# A nanobody against an Apple domain-containing protein

The target was an Apple domain-containing protein from Spiruromorpha.

Target sequence: NDDLFFADCVSGFSPHIEIIEGIQVIAQSLATFHANTLETCFDACIKNTLVNDNVLPVVCRSAHYDSISKFCLLFSTSIAPVGNAHYISNNNVIYMEKICISDRANSYCTKALRRIPQYILVGHATAVIDVKSQSQCIEICLLSMETVGFTCRSVMHFYEFRKANCILNQDSARTDPEYFTSEQELRVDYIELEECFISGIL

Starting nanobody, numbered sequentially along the chain: QVQLQESGGGLVQAGGSLRLSCVASGRTLPFDNMVWFRQAPGKERKFVAAIEGEKPFAAESVKGRFTISRDNAKNTVHLQMNSLKPEDTAVYYCHSKNEGSGLRYWGKGTQVTVSS

The two are predicted to dock like this:
């Protein structure tokens, strides 16, 4: 749908933020500027405007912020699975990406979703489902008491598969760190909910 | 109560193979998530292999050499260990967590010793 490429989200959905620590995007930026804080950088992408109130020519899909140089780069593309932008490891850089989440799934929490590529939480799969997108995997976790009958705290999204590609966990790397391990063969994102998503209290 | 029983350990020469089995028994059988861990003397217990959502996973140090599989009819999980190396020497533990109760179950372990 051509409208999805030019708007943050379709009606009934709102932009949410996934955060990945330690990656730097290699792509042509929409804007490059100095930002005193990470929040100033990411807010420009969220609002599709620069700090000087200039509107971006297209929707910002992702950004990265270098905590040392204080440079913020905004992008119209994102890394896999949503986009295909190339990236490299850089411990000084924090990456954010917008995703669209149904308003029904979340109307309370504004916290970022912690995304850790190439890690899994072993021994904790509570439900295994088929999803069409990472957003859908996250939405089902957010609605877990209604949809699957348990409180989901994290997901694993195997985005190169069409079947059994979203695993919902009742626990997280925060609660069960000894079960959190790297996965270098399959393409997977581990995504963890902040408490306000779970309790519905900000 | 759930009991996990490992078998199939032993002494093997480097390059050899072993097949470990873990049988779950008890009044209630929590099967969602069976995981193999191992512990070498003086070292911390480390992840070896698991099945998550019908997908097998293995620790990087054993990928391509160890294969986990499940036989649901027999309540059994297997660990096929090929191309064994002396550094694979450890006590291998079968582990399960019941997602409904949160209780964690560990087998007694089975010793695997790989000689050069």
């Amino acid at each position: 749908n051509d409208d999805l490429f030019f708007a943050d989200c379709v009606s009934g959905f709102s932009p949410h933020i996934e955060i990945i620590e330690g990656i730097q995007v290699i792509a042509q930026s929409l804007a490059t500027f100095h930002a005193n804080t990470l929040e100033t950088c990411f807010d420009a992408c969220i609002k599709n405007t620069l700090v000087n109130d200039n509107v971006l020519p297209v929707v910002c899909r992702s950004a990265h912020y270098d905590s040392i140089s204080k440079f913020c780069l905004l992008f119209s593309t994102s890394i896999a699975p949503v986009g295909n932008a190339h990236y490299i490891s850089n411990n000084n850089v924090i990456y954010m990406e917008k995703i669209c989440i149904s308003d029904r799934a979340n109307s309370y929490c504004t916290k970022a979703l912690r995304r850790i590529p190439q890690y899994i939480l072993v021994g904790h799969a509570t439900a295994v489902i088929d999803v069409k997108s990472q957003s859908q995997c996250i939405e089902i976790c957010l609605l877990s008491m209604e949809t699957v009958g348990f409180t989901c705290r994290s997901v694993m999204h195997f985005y190169e598969f069409r079947k059994a590609n979203c695993i919902l966990n009742q626990d997280s790397a925060r609660t069960d760190p000894e079960y959190f391990t790297s996965e270098q063969e399959l393409r997977v994102d581990y995504i963890e909910l902040e408490e306000c998503f779970i309790s519905g209290i900000l | 109560q759930v009991q996990l029983q490992e078998s199939g350990g032993g002494l093997v020469q480097a390059g050899g193979s072993l097949r470990l089995s873990c049988v779950a028994s008890g009044r209630t059988l929590p099967f969602d998530n069976m995981v193999w861990f191992r512990q070498a003397p003086g070292k911390e217990r480390k992840f070896v292999a698991a099945i998550e959502g019908e997908k097998p996973f293995a620790a990087e140090s054993v990928k391509g050499r160890f294969t986990i599989s499940r036989d649901n009819a027999k309540n059994t999980v297997h660990l096929q260990m090929n191309s064994l190396k002396p550094e694979d020497t450890a006590v291998y533990y079968c582990h399960s967590k019941n997602e409904g109760s949160g209780l964690r179950y560990w087998g007694k372990g089975t010793q695997v010793t790989v000689s050069s």

All structures and binding effects described here were inferred by computation, not observed in experiments.

## E52D and K55E

The prediction for E52D with K55E was strongly unfavorable. In the binder's CDR2, E52 had rested against the target's V122 and hydrogen-bonded to the backbone of G123 and A125. K55 had lain against the target's F158 and F161 and bonded to the backbone of A164. The mutant could not be docked reliably, and the two substitutions could not be judged separately. Both were discarded.

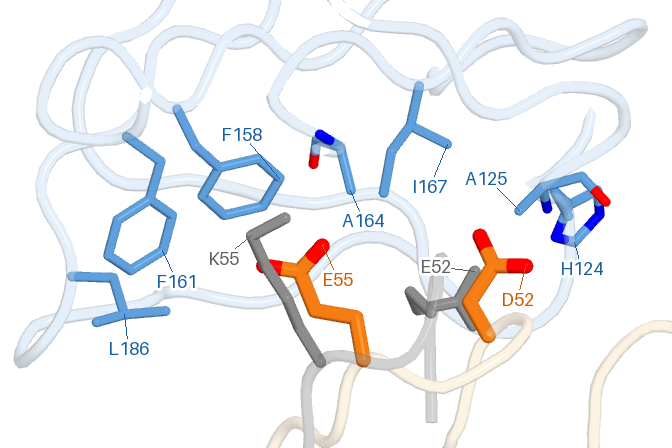
E52D and K55E overlaid on the earlier pose near the target's A125, F158, F161 and A164, with old side chains gray, new ones orange and target residues blue. Here and below, any dashes link polar atoms that lie close in one sampled model; the description keeps to bonds found in a majority of the models.

## N33L

Against the running best, N33L was predicted to bind far more weakly. N33, in CDR1, had fitted against the target's G123–A125 loop and hydrogen-bonded to its backbone at G123 and A125. Leucine is similar in size but cannot make such bonds, which may explain why no credible complex emerged.

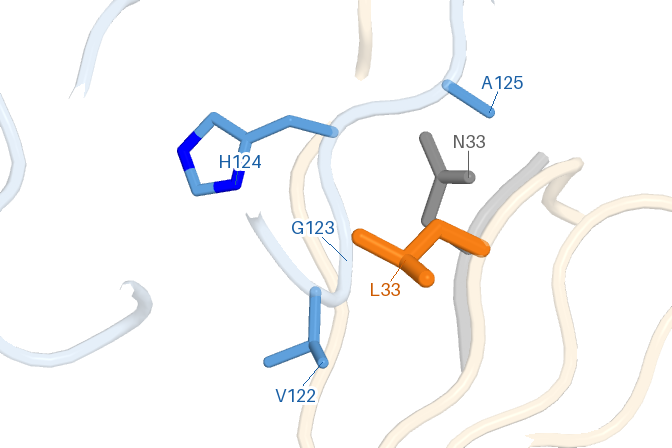
N33L overlaid on the earlier pose beside the target's G123, H124 and A125.

## N33D

The computed binding call for N33D was a large loss, and the binder's placement was uncertain. Aspartate keeps the shape of asparagine but gives up its hydrogen-bond donor and adds a charge. Together with the leucine result, this suggested that the target's loop needed a neutral amide here.

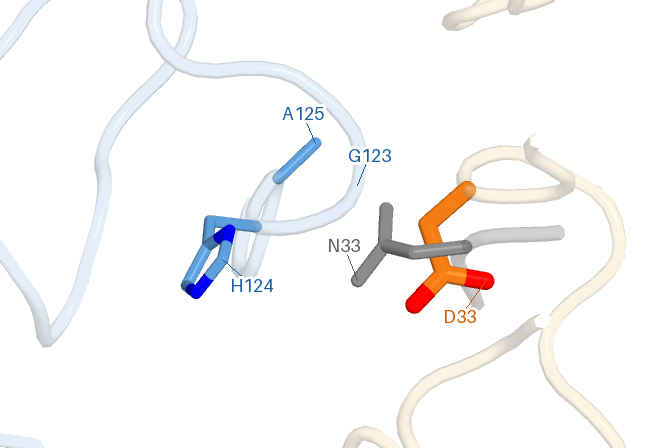
N33D beside the target's G123, H124 and A125.

## E52D

The sequence containing E52D alone was predicted to bind more tightly, and it became the running best. The shorter acid kept the bond to the target's G123 backbone and settled against that residue, giving up V122 and the bond to A125. Nearby, the binder's F57 gained the target's V122, and K55 moved from F161 to I167. The shorter side chain may have let CDR2 seat better.

This result also implicated K55E in the earlier double mutant, plausibly because glutamate cannot donate a hydrogen bond to the target's A164 backbone.

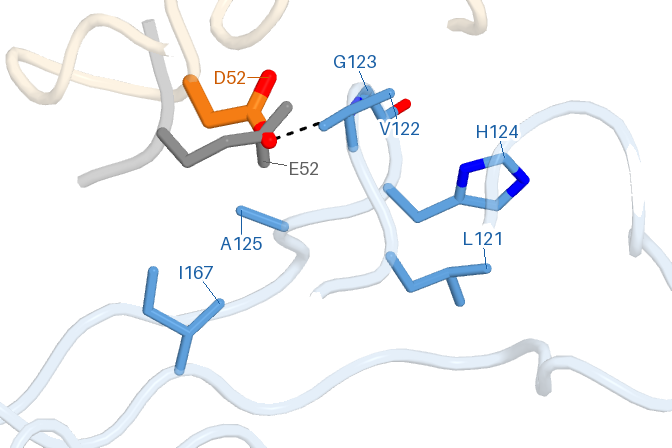
E52D beside the target's V122, G123 and A125.

## D52N

Set against the new running best, D52N was a much weaker binder in the model. Asparagine retained the bond to the target's G123 backbone, added one to L121 and touched V122. However, the binder's F57 lost the target's V122, K55 lost I167, and E99 in CDR3 lost its bond to T126. The extra backbone bond evidently did not compensate for removing the charge or shifting these neighbors.

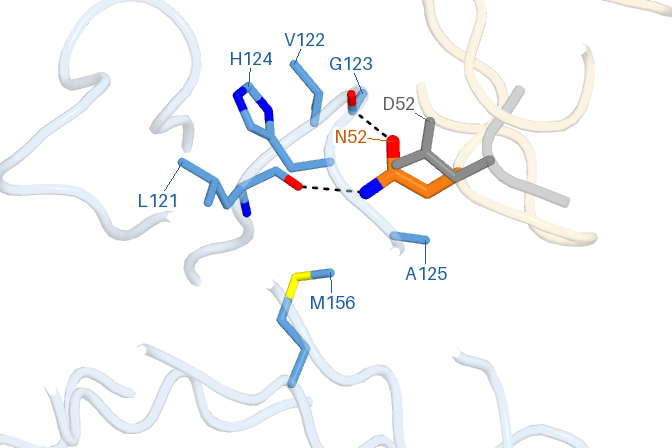
D52N beside the target's L121, V122 and G123.

## F57D

F57D was computed to be highly unfavorable and gave no dependable binding pose. The CDR2 phenylalanine had covered a hydrophobic patch formed by the target's I120, V122 and F158. A small, charged side chain would cover little of that surface and would be costly to strip of water.

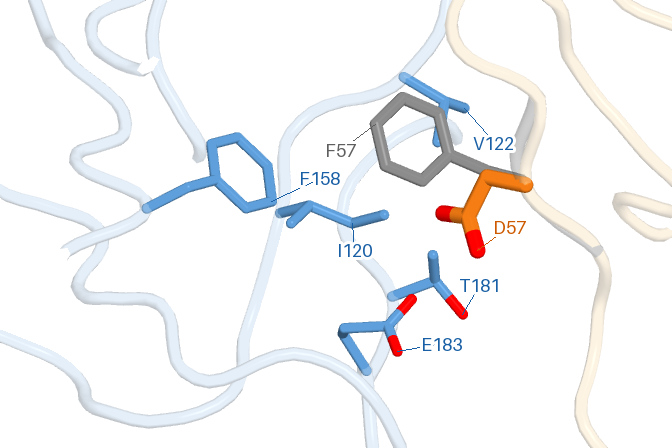
F57D overlaid on the earlier pose near the target's I120, V122 and F158.

## D52V and R104E

Compared with the running best, D52V with R104E was predicted to be far weaker, and its orientation on the target was unresolved. Valine removed the carboxylate that had bonded to the target's G123 backbone. In CDR3, R104 had formed a salt bridge with the target's D176 and a hydrogen bond with Y179, so glutamate would bring like charges together. Either substitution could have been responsible.

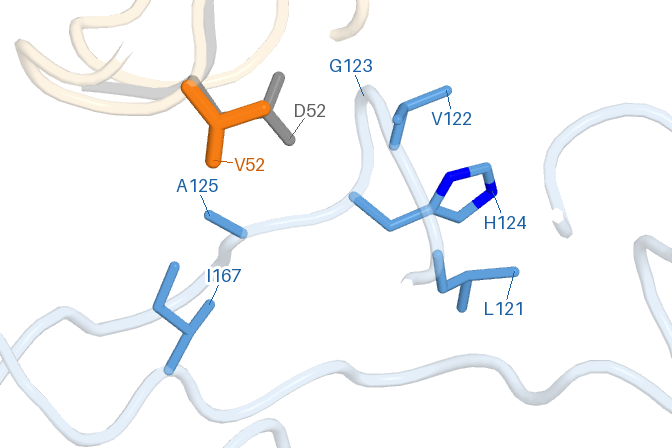
D52V overlaid on the earlier pose beside the target's G123, H124 and A125.

## F57M

For F57M, the predicted call was a large loss of binding. Methionine still reached the target's I120 and V122 but no longer met F158, and the binder's K55 lost its bond to the A164 backbone. A flexible hydrophobic chain was apparently a poor replacement for a broad, flat ring.

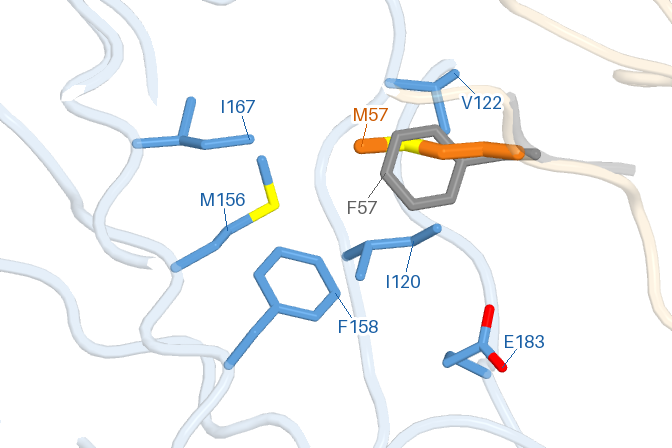
F57M near the target's I120, V122 and F158.

## D52T

The sequence carrying D52T was expected to bind much more loosely. Threonine touched the target's A125 and I167, but its hydroxyl did not take over the bond to G123. As with asparagine at this position, the binder's F57 lost contact with the target's V122. Being small and polar did not seem to be enough.

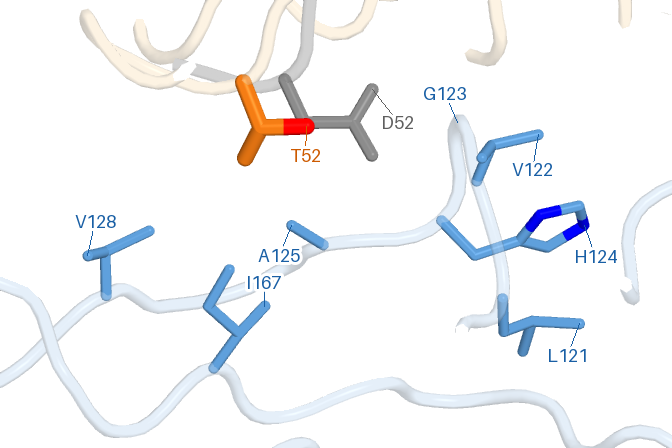
D52T near the target's G123, A125 and I167.

## F57A

The F57A mutant was modelled as a far weaker binder than the running best, with no trustworthy docking arrangement. A methyl group would leave the target's I120, V122 and F158 largely uncovered. Since alanine adds no charge, losing the ring appeared sufficient to disrupt the interface.

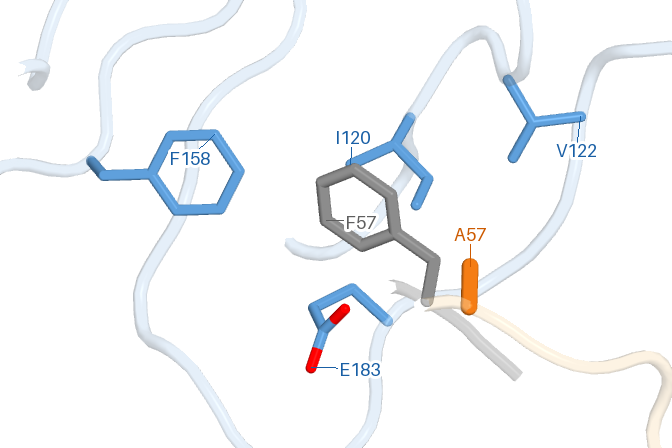
F57A near the target's I120, V122 and F158.

## D52Y

The predicted effect of D52Y was sharply unfavorable. Tyrosine reached across the target's A125, V128, M156 and I167 but gave up the bond to G123. In the framework, the binder's E60 lost contact with the target's Q184, and K63 lost its salt bridge to E183. The bulky ring may have gained its contacts by displacing the binder.

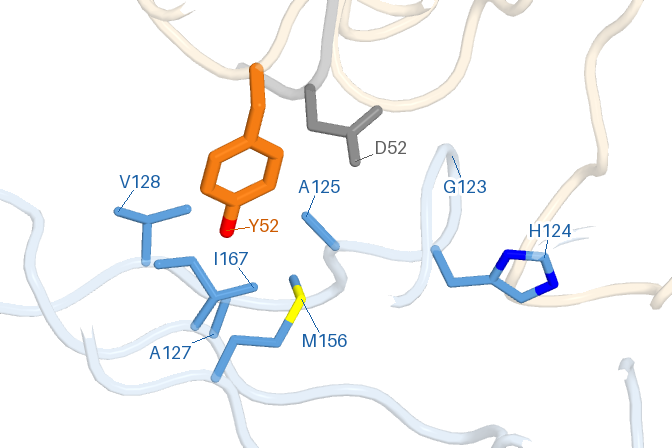
D52Y near the target's A125, V128, M156 and I167.

## K55R and N98D

K55R with N98D was computed to bind more strongly than the running best, and both substitutions were carried forward. Arginine preserved the bond to the target's A164 backbone and lay against F161, whereas lysine had leaned on F158, A164 and I167. Position 98, in CDR3, made no persistent contact with the target before or after, although the binder's R104 gained a hydrogen bond to the target's H124.

A flat guanidinium group suits an aromatic neighbor, and D98 might have influenced the shape of CDR3. Neither was tested alone, so the gain belonged to the pair.

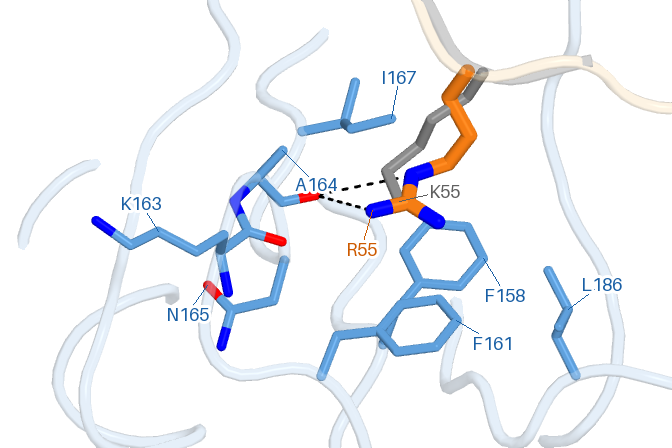
K55R near the target's F158, F161, A164 and I167.

## F57L

The binding prediction for F57L was a loss. Leucine kept the target's I120 and F158 but missed V122, which the binder's A50 also stopped touching. Like methionine, it covered only part of the patch, consistent with a need for the full phenyl ring. F57 was retained.

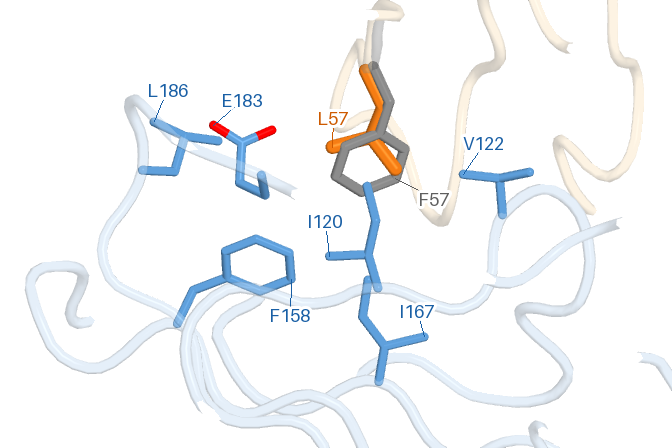
F57L near the target's I120, V122 and F158.

## K97R

With K97R, the binder was predicted to hold the target more loosely. In CDR3, lysine had rested on the target's H124 and formed a salt bridge with D171. Arginine kept both contacts and added a hydrogen bond to H124 and a salt bridge to D176. Meanwhile, the binder's R104 lost its own bond to H124, and E99 lost one to the target's Q170. The larger group may have competed with its neighbors in an already organized polar network, and lysine stayed.

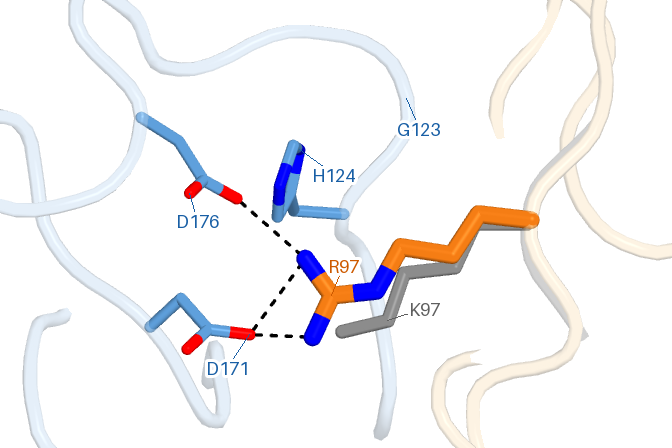
K97R near the target's H124, D171 and D176.

## A50V

Beside the running best, the A50V mutant was a much weaker predicted binder. Both alanine and valine at this CDR2 position touched the target's V122, but with valine the binder's F57 no longer did. More distantly, the binder's E99 lost its packing against the target's T126 and a bond to Q170. The added methyl groups probably crowded a close fit around V122.

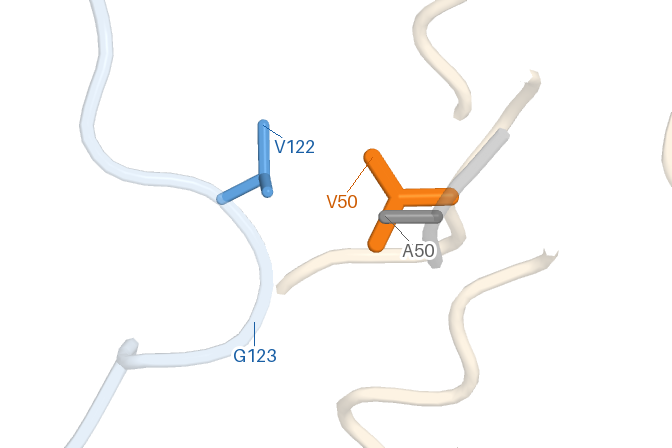
A50V beside the target's V122 and G123.

## G53F

G53F was predicted to be favorable and was kept. Glycine at this CDR2 position had made no lasting contact with the target. Phenylalanine lay along the target's A125, T126, A127 and V128, with no accompanying loss of contacts elsewhere. The gain probably came from burying this largely nonpolar stretch while leaving the D52 backbone bond intact.

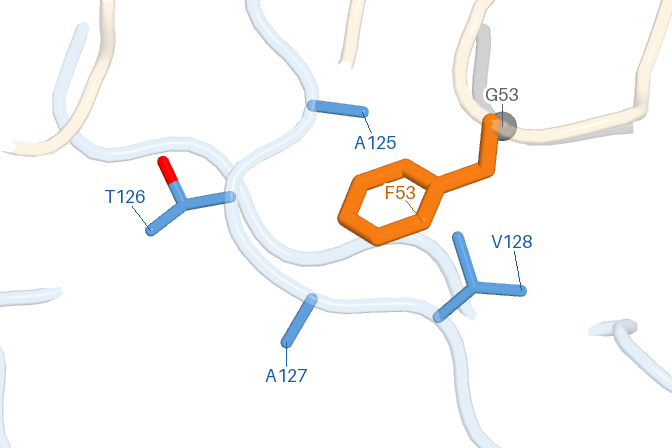
G53F along the target's A125, T126, A127 and V128.

## The resulting design

The best design combined E52D, G53F, K55R and N98D. It was predicted to bind far better than the starting nanobody, and its interface was modelled with confidence.

Final sequence: QVQLQESGGGLVQAGGSLRLSCVASGRTLPFDNMVWFRQAPGKERKFVAAIDFERPFAAESVKGRFTISRDNAKNTVHLQMNSLKPEDTAVYYCHSKDEGSGLRYWGKGTQVTVSS

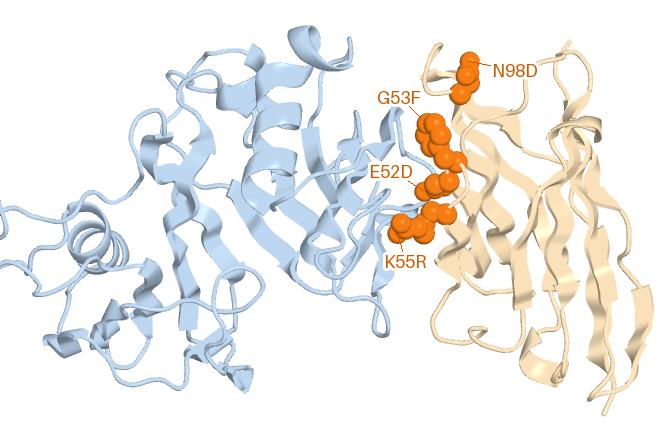
The whole final complex, with the target pale blue, the binder pale orange and the side chains that differ from the start as orange spheres.

## What the target wants from a binder

The predictions favored short polar side chains against the backbone of the target's G123–A125 loop: asparagine at binder position 33 and aspartate at 52. Around them, they favored phenylalanine at 57 over the target's I120, V122 and F158, phenylalanine at 53 along A125–V128, and a small alanine at 50 beside V122. Position 55 appeared to need a long, basic hydrogen-bond donor for the target's A164 backbone, with arginine favored in combination with D98.

In CDR3, the modelled interface paired the binder's K97 and R104 with the target's D171 and D176, while E99 bonded to T126 and Q170. The binder's H95 and framework residues F37 and F47 met the target's Y179 and T181, and R45 and K63 formed salt bridges with E178 and E183, although these positions were never varied.

The predictions argued against losing the amide at binder position 33, the carboxylate at 52 or the ring at 57, and against enlarging 50 or 97. Acids at 55 and 104 were also suspect, though each was tested only within a pair. New contacts tended to be favored only when the surrounding ones survived.